The target is the nucleoid-associated protein AMS14_10825, from unclassified Planctomycetota.

Target sequence: MAGIGDLVGMMRNLGGLQAKVQAAQDELARQTAEGSAGGGMVIAKVNGRLDLVDLVIEPEMAGDDVELLQDMVKAAVCQAMDKARDLQRQEFSKLLGGMPLPPGLEGLLGQ

Starting binder, 91 residues: SRRRREKRFVRRLRRSLREVFEKMSKRLKVGKKPRKRIKRRLDRLFDILLESDEPISEEQLILIGMIFLSQQFQGYAGGSALDLAQDVIFA

The two are predicted to dock like this:
Amino acid sequence: MAGIGDLVGMMRNLGGLQAKVQAAQDELARQTAEGSAGGGMVIAKVNGRLDLVDLVIEPEMAGDDVELLQDMVKAAVCQAMDKARDLQRQEFSKLLGGMPLPPGLEGLLGQ
Amino acid sequence: SRRRREKRFVRRLRRSLREVFEKMSKRLKVGKKPRKRIKRRLDRLFDILLESDEPISEEQLILIGMIFLSQQFQGYAGGSALDLAQDVIFA
């Protein structure tokens, strides 16, 4: 037995591994991160699964400068996504139980 | 021995995760050059695991592999790459 079917069997034999991964994904869905631009004129919220869950733009930004508005939205969303990636790293660390990694592996996983 | 059994498990896991890698690459339409780069990094991951004397549980080995693939493909996914990996595995 090779390939993905073997992996399914491995995960099921270890009892609760699929549930642990699902619980981590569920926790990430409940966590949010916020990014802002223009001194708070644009606020974006992204959850730990990297879904954009809210975007708030102050009415003053609905002026004539569409390119400025676009730049601010991108900045706010990118900031929120960066923070959400931090949330992911924290949750992945919990899944691994904080184990020390063999030499060389940290570079492959952390970056 | 315990070490020999652990290395057999790592080799089985490598074959399985190579298949997950191929399916994720296909679903995300990853180009040829980045796909080769990710595959080389996957191969290096398993070289490190096979050469390591550290005791690593089967659970931890599976999680390391899944997290690795999630991180490699995250830049190509519209949502969670870990969700995609699970979907590929259990679809």

Everything said here about structure and binding, outcomes included, is inferred by computation; none of it has been observed in an experiment.

## Design 1: I67N and F90G

We begin from the starting binder, which is the best design so far. I67, on the binder's third helix, packs against F92 and L96 of the target. F90, near the end of the fourth helix, packs against target V8, M11 and Q18. I67N puts a polar amide at the first position, and F90G removes the second side chain altogether.

This design is inferior by the score, so the starting binder stays. N67 still reaches F92 but loses L96, and G90 has no lasting contact with the target. The likely reason is lost greasy surface, though the pair can't tell us which mutation costs more.

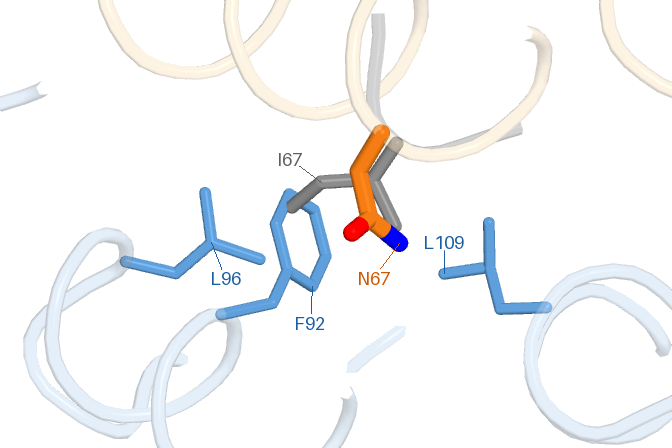
I67N beside target residues F92, L96 and L109, with the old side chain in gray, the new one in orange and the target's residues in blue. In every panel, a dashed line is a polar contact in that particular model; the text goes by what most predictions agree on, which may be fewer bonds.

## Design 2: R44Y, M66A and I67V

R44, on helix 2, lies along target L108. M66, on helix 3, packs on target M11, and I67 is again the residue against F92 and L96. Tyrosine replaces the arginine, while the other two mutations shorten hydrophobic side chains.

The modelled interface deteriorates badly, and the best design so far is unchanged. Y44 keeps L108, but A66 touches nothing steadily and V67 only grazes F92 and L95. Smaller side chains probably leave part of the greasy surface unfilled; how much the tyrosine contributes is unclear.

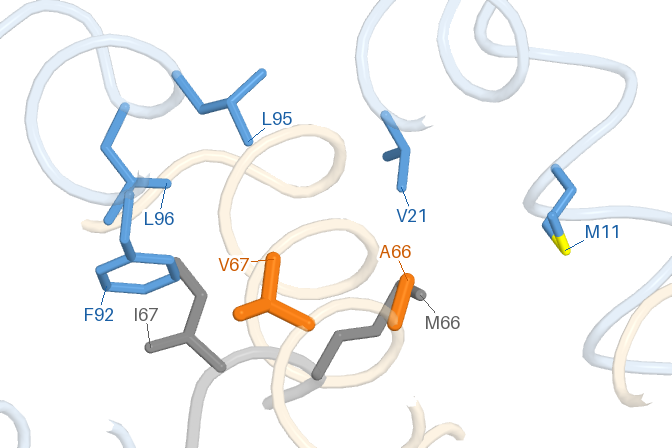
I67V and M66A beside target residues M11, V21, F92, L95 and L96.

## Design 3: L45I and F90Q

L45 sits on helix 2, against target L105 and L108. L45I only moves a branch of the side chain. F90Q swaps the aromatic ring that packs on V8, M11 and Q18 for a polar amide.

This one ranks lower, and neither mutation is kept. I45 holds both of its leucines, whereas Q90 retains just a weak touch on Q18. A polar side chain is a poor partner for V8 and M11, which may explain the result, but L45I is not cleared by this test.

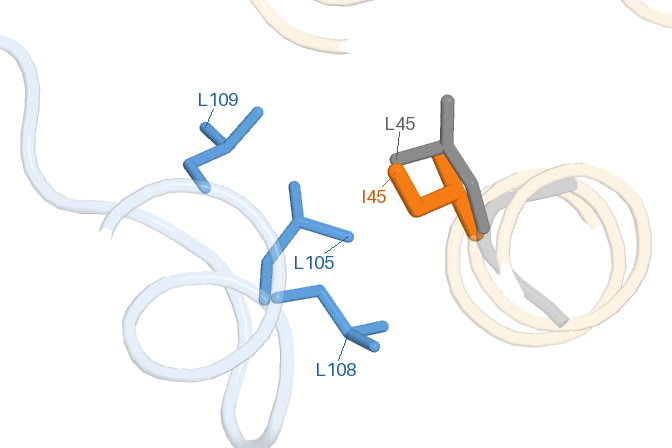
L45I beside target residues L105, L108 and L109.

## Design 4: I64F and L82I

I64, in the middle of helix 3, packs on target L96, L105 and L109. L82, at the start of helix 4, meets V21, Q25 and F92. The first mutation adds an aromatic ring; the second keeps the size and changes the shape.

Predicted affinity hardly moves, so the best design so far remains the starting binder. F64 keeps its three leucines and adds M99, while I82 holds on to F92 alone. Gains at one site may be offsetting losses at the other, but the contacts can't prove it.

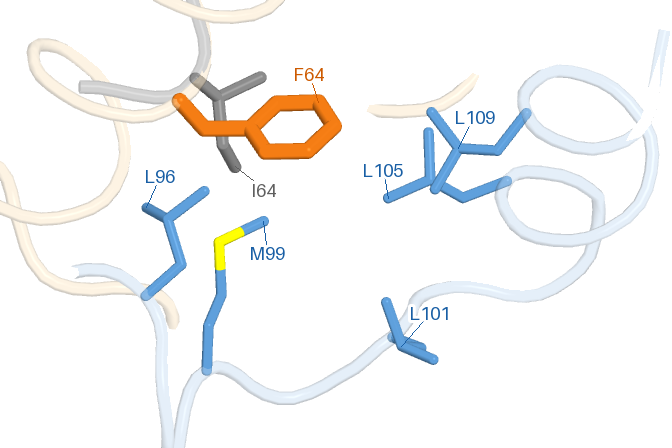
I64F beside target residues L96, M99, L101, L105 and L109.

## Design 5: L45V and S80N

We return to L45 and its neighbors L105 and L108, this time with valine. S80 lies in the loop before helix 4, where it hydrogen-bonds to target Q25, pairs backbone to backbone with R49 and packs on R49. S80N gives that loop a longer, polar side chain.

The design is expected to be a stronger binder, and both mutations are carried forward. V45 still packs on both leucines, and N80 keeps Q25 and its packing on R49, though the backbone pairing is gone. The contact list shows no clear gain, so it doesn't explain the improvement.

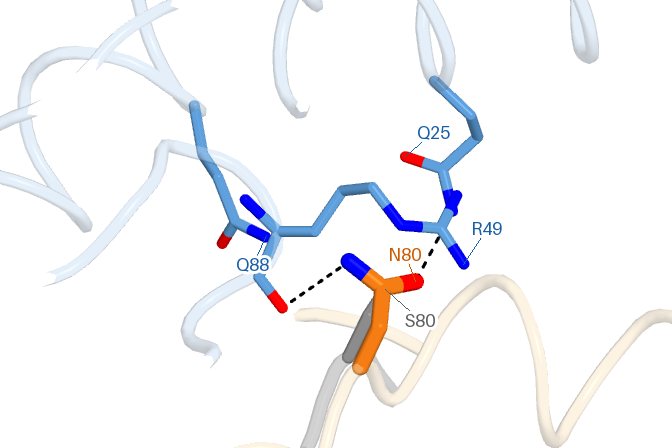
S80N beside target residues Q25, R49 and Q88.

## Design 6: L17M and Q86M

L17, on helix 1, barely reaches target L7. Q86, on helix 4, has only a faint contact with target V21. Both become methionine, which is long, flexible and hydrophobic.

The modelled interface improves, and this becomes the best design so far, with both methionines kept. M17 now packs on L7, and M86 packs on M11, Q18 and V21. Flexible, greasy side chains plausibly suit these largely hydrophobic surroundings, though the two mutations share the credit.

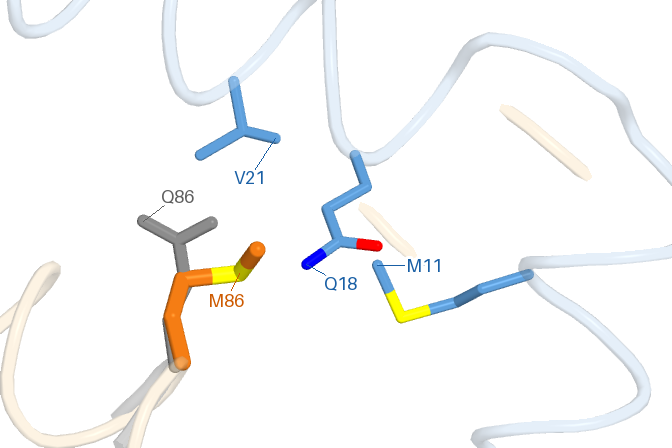
Q86M beside target residues M11, Q18 and V21.

## Design 7: I62T and I67E

I62, on helix 3, packs among target L7, M10, M11 and L17. I67, one turn or so further along, covers F92 and L96. Threonine makes the first site smaller and partly polar; glutamate brings a negative charge to the second.

Predicted affinity falls, and both isoleucines stay. T62 retains only L17, and E67 only F92. Placing polar or charged groups against hydrophobic residues is the probable cost, even though a few new polar contacts appear nearby.

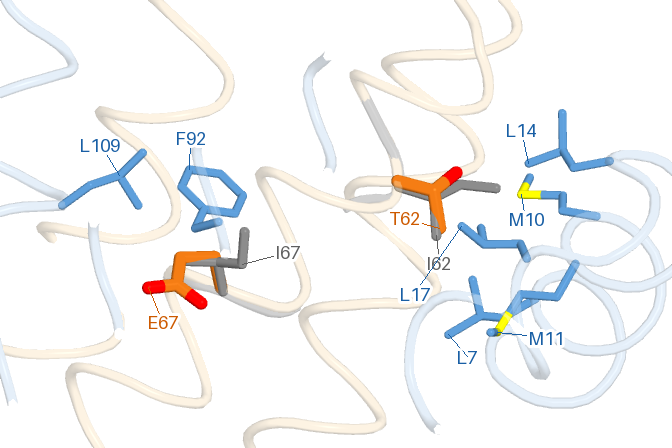
I62T and I67E beside target residues L7, M10, M11, L14, L17, F92 and L109.

## Design 8: L63M, I67T and F68D

All three positions are on helix 3. L63 packs on target L17, L95 and L96, I67 on F92 and L96, and F68 on L109. The mutations bring in a flexible methionine, a small threonine and a charged aspartate.

This design is far inferior by the score and is set aside. M63 trades L96 for V21, T67 loses L96, and D68 still lies against L109. A charge beside a leucine and a smaller residue at 67 are both plausible causes, but the three changes can't be separated.

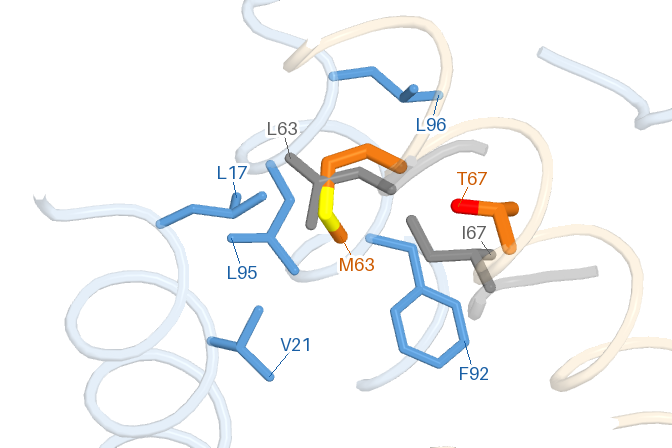
L63M and I67T beside target residues L17, V21, F92, L95 and L96.

## Design 9: R41M, Q71K and L82M

R41, on helix 2, packs on target L108 and hydrogen-bonds to its backbone. Q71, on helix 3, does the same with L109. L82 again faces V21, Q25 and F92. Two positions become methionine and one becomes lysine.

The new version ranks higher, and all three mutations are carried forward. M41 still covers L108, now without the hydrogen bond. K71 leaves L109, hydrogen-bonds to target Q88 and packs on F92. M82 keeps all three old neighbors. The lysine's new partners may help, but nothing here isolates it.

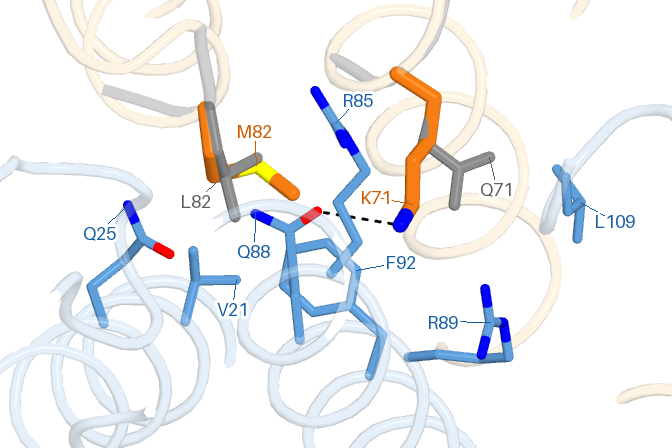
Q71K and L82M beside target residues V21, Q25, R85, Q88, R89, F92 and L109.

## Design 10: S16A and M86L

S16, on helix 1, packs on target G3 and L7 and hydrogen-bonds to the backbone of G3. M86, gained earlier, packs on Q18 and V21. S16A removes a hydroxyl, and M86L exchanges a flexible side chain for a branched one.

By the score this is a near tie, so the best design so far stays as it was. A16 keeps its packing but not the hydrogen bond, and L86 keeps V21 but not Q18. The predictions seem tolerant of both small changes, at least together.

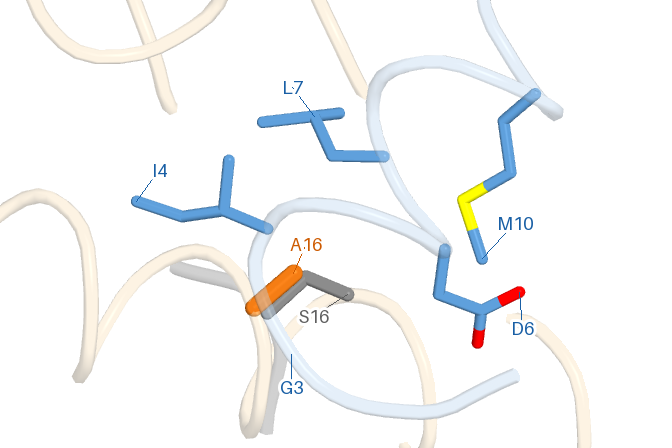
S16A beside target residues G3, I4, D6, L7 and M10.

## Design 11: V45F, I62L and D83E

V45 packs on target L105 and L108, and I62 on L7, M10, M11 and L17. D83, on helix 4, hydrogen-bonds to Q25 and forms a salt bridge with R49. The mutations enlarge the first side chain, reshape the second and lengthen the third.

It is expected to be a much weaker binder, and none of the three is kept. F45 holds both leucines, L62 swaps L7 for L14, and E83 retains the salt bridge but loses Q25. Phenylalanine may be too bulky at 45, yet the other two changes remain possible causes.

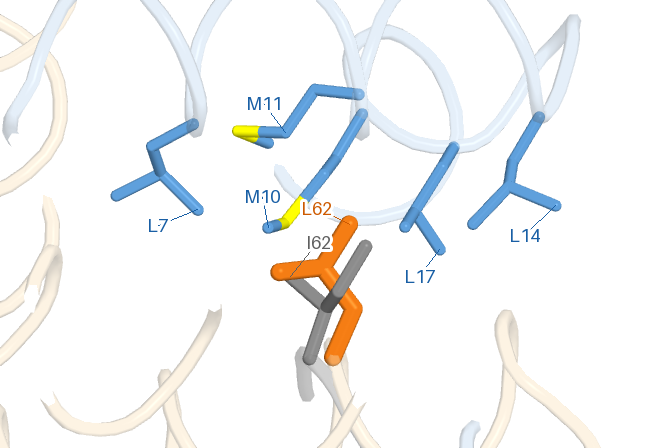
I62L beside target residues L7, M10, M11, L14 and L17.

## Design 12: M66Y and Q74D

M66 packs on target M11 from helix 3. Q74, near that helix's end, lies against L50. Tyrosine brings a large ring with a hydroxyl, and aspartate a short, charged side chain.

The predicted interface is far worse, and the best design so far is unchanged. Y66 turns to V21 and Q25, hydrogen-bonding to the latter, while D74 only brushes L50 and Q88. The binder's N80 also loses its contacts with Q25 and R49. The larger ring at 66 may be disturbing its surroundings.

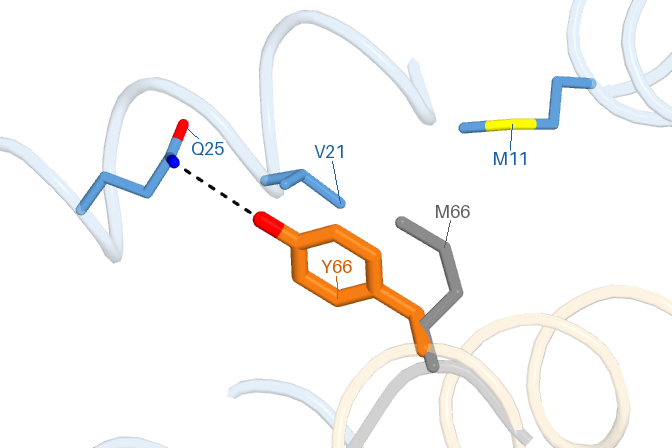
M66Y beside target residues M11, V21 and Q25.

## Design 13: E19Q and Q74E

E19, on helix 1, packs on target G3 and I4 and hydrogen-bonds to the backbone of I4. Q74 again packs on L50. One mutation removes a negative charge and the other adds one.

Predicted affinity stays about level, and neither mutation is adopted. Q19 keeps its neighbors and hydrogen-bonds to the backbones of both G3 and I4. E74 keeps L50 and forms a salt bridge with target R85. That attraction between opposite charges brings no visible overall benefit, perhaps because contacts shift elsewhere.

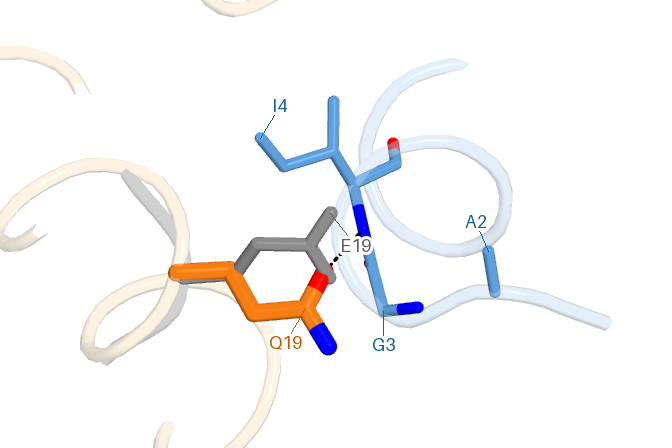
E19Q beside target residues A2, G3 and I4.

## Design 14: E19D, Q60W and I62L

E19 has the same contacts with G3 and I4. Q60, at the start of helix 3, packs on target M99 and hydrogen-bonds to the backbone of L96. I62 sits among L7, M10, M11 and L17. The mutations shorten an acid, add a large aromatic ring and reshape a hydrophobic residue.

This design ranks much lower, so all three are dropped. D19 loses its hydrogen bond, and L62 again gives up L7 for L14. W60 gains packing on L95, L96 and G98 but loses its hydrogen bond. More contact evidently isn't enough; the bulky ring may strain the fit.

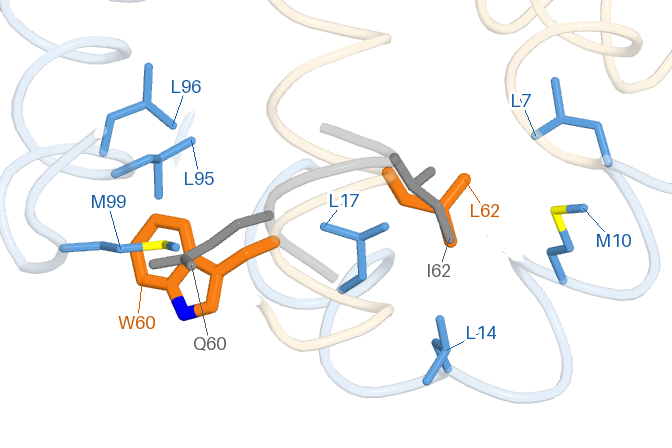
I62L and Q60W beside target residues L7, M10, L14, L17, L95, L96 and M99.

## Design 15: R12Y, V20S and K71Q

R12, on helix 1, makes a salt bridge with target D6 and packs on M10. V20, on the same helix, packs on I4. K71 hydrogen-bonds to Q88 and packs on F92. The first two mutations remove a charge and a greasy side chain; the third restores the starting glutamine.

The modelled interface deteriorates, and the mutations are not kept. Y12 now packs on L7, S20 has no steady contact, and Q71 returns to L109. The binder also shifts on the target. Losing the charge pairing with D6 and the packing on I4 probably loosens helix 1.

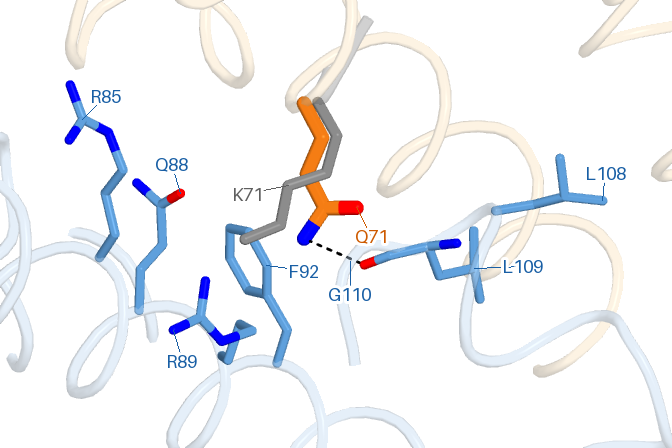
K71Q beside target residues R85, Q88, R89, F92, L108, L109 and G110.

## Design 16: E59R and I89L

E59, on helix 3, packs on target L17 and forms a salt bridge with K20. I89, near the end of helix 4, packs on L7 and M11. E59R reverses a charge, while I89L makes only a change of shape.

By the score, this is far inferior, and the best design so far stands. R59 merely skims L14, and L89 keeps M11 but loses L7. Arginine near K20 sets like charges against each other, a likely part of the cost, although I89L could also contribute.

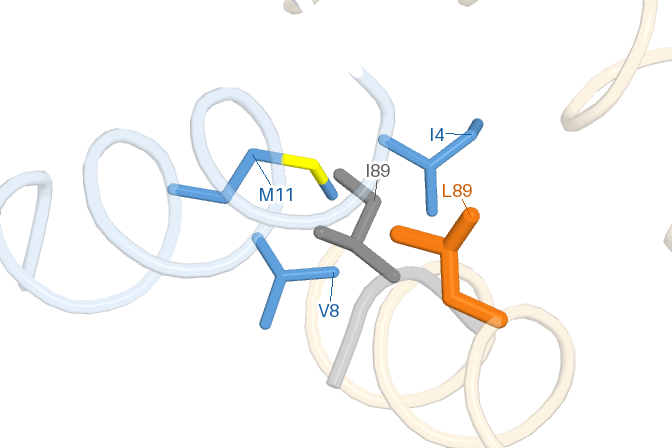
I89L beside target residues I4, V8 and M11, with the old binder laid onto the new pose.

## Design 17: S16Y, L63M and I89E

S16 packs on G3 and L7 and bonds to the G3 backbone, L63 packs on L17, L95 and L96, and I89 packs on L7 and M11. The mutations bring a large ring, a flexible methionine and a negative charge.

Predicted affinity drops sharply, and nothing is carried forward. Y16 packs on I4, L7 and M11, M63 trades L95 for L14, and E89 moves to V8. The whole binder shifts, and R12 loses its salt bridge with D6. A bulky ring at 16 and a charge at 89 are both plausible culprits.

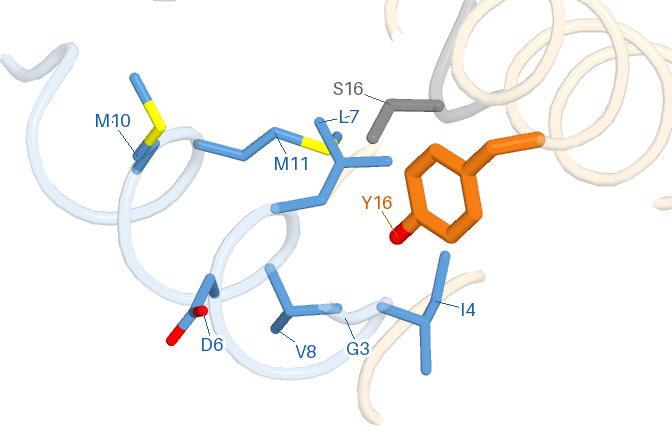
S16Y beside target residues G3, I4, D6, L7, V8, M10 and M11.

## Design 18: K71Q, D83E and M86L

K71 touches Q88 and F92, D83 pairs with Q25 and R49, and M86 packs on Q18 and V21. Each mutation has been seen before in other company; here they come together.

The combination is expected to be a weaker binder, and the best design so far is retained. Q71 goes back to L109 and its backbone, E83 keeps R49 but loses Q25, and L86 keeps only V21. Several modest losses may add up, but no single one can be blamed.

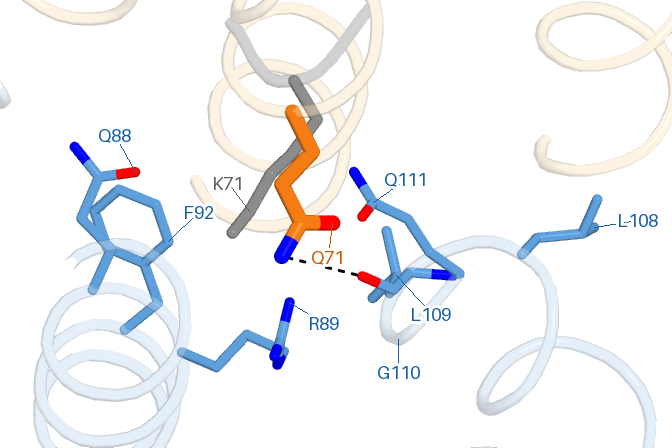
K71Q beside target residues Q88, R89, F92, L108, L109, G110 and Q111.

## Design 19: K23R, L63V and I89E

K23, at the end of helix 1, packs on target I4. L63 meets L17, L95 and L96, and I89 meets L7 and M11. Arginine preserves the positive charge, valine is smaller than leucine, and glutamate adds a negative charge.

This ranks far lower, and the mutations are discarded. R23 still packs on I4, V63 loses L17, and E89 barely contacts L7 and V8. A charged group in a greasy setting is the likeliest problem, with the smaller V63 a possible second.

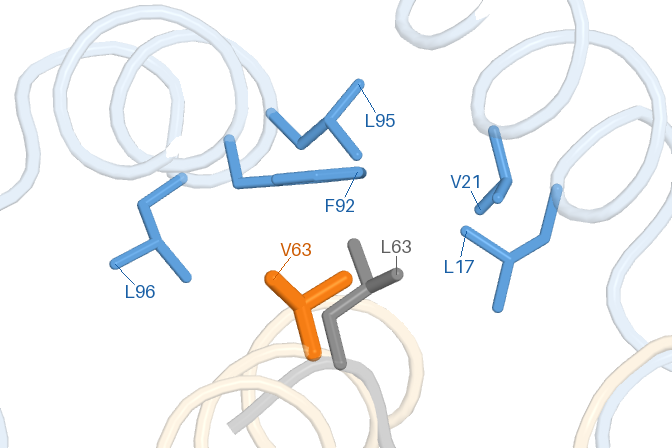
L63V beside target residues L17, V21, F92, L95 and L96.

## The best design overall

The best design overall is the one reached with R41M, Q71K and L82M. It also carries L17M, L45V, S80N and Q86M, and is predicted to bind far more strongly than the starting binder.

Final binder: SRRRREKRFVRRLRRSMREVFEKMSKRLKVGKKPRKRIKRMLDRVFDILLESDEPISEEQLILIGMIFLSKQFQGYAGGNAMDLAMDVIFA

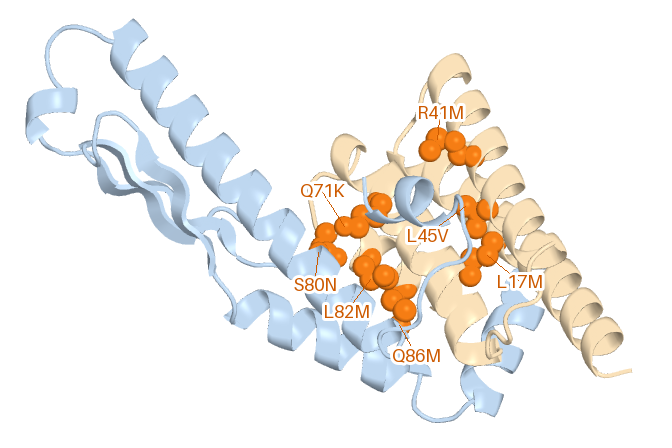
The whole final complex, with the target in pale blue, the binder in pale orange and the side chains that differ from the start as orange spheres.

## What this target wants

The predictions favor a binder with a broad hydrophobic face and a few polar contacts around it. The center is helix 3, where I62, L63, I64 and I67 cover target leucines, methionines and F92. At 67, asparagine, valine, glutamate and threonine all appear in losing designs, so a full-sized greasy side chain looks safest. At 62, both threonine and leucine do too, which favors isoleucine. I64F came out level, so 64 may accept an aromatic.

On helix 4, the predictions favor keeping F90 and I89 hydrophobic, and I89L suggests that shape may matter as well. Methionine serves at 82 and 86, although leucine at 86 drew level in one pairing. On helix 2, a modest hydrophobic residue such as V45 suits L105 and L108; phenylalanine there appears only in a much weaker design.

Charges favor the edges: R12 beside D6, E59 beside K20, and D83 beside R49 and Q25. K71 and N80 add polar contacts with Q88, Q25 and R49. At 16, small residues look safer than tyrosine.

What to avoid, then, is polar or charged groups against the greasy center, reversed charges near K20, and bulky rings where space seems tight. Every design here changed at least two residues at once, so these are leanings that single mutations would still need to test.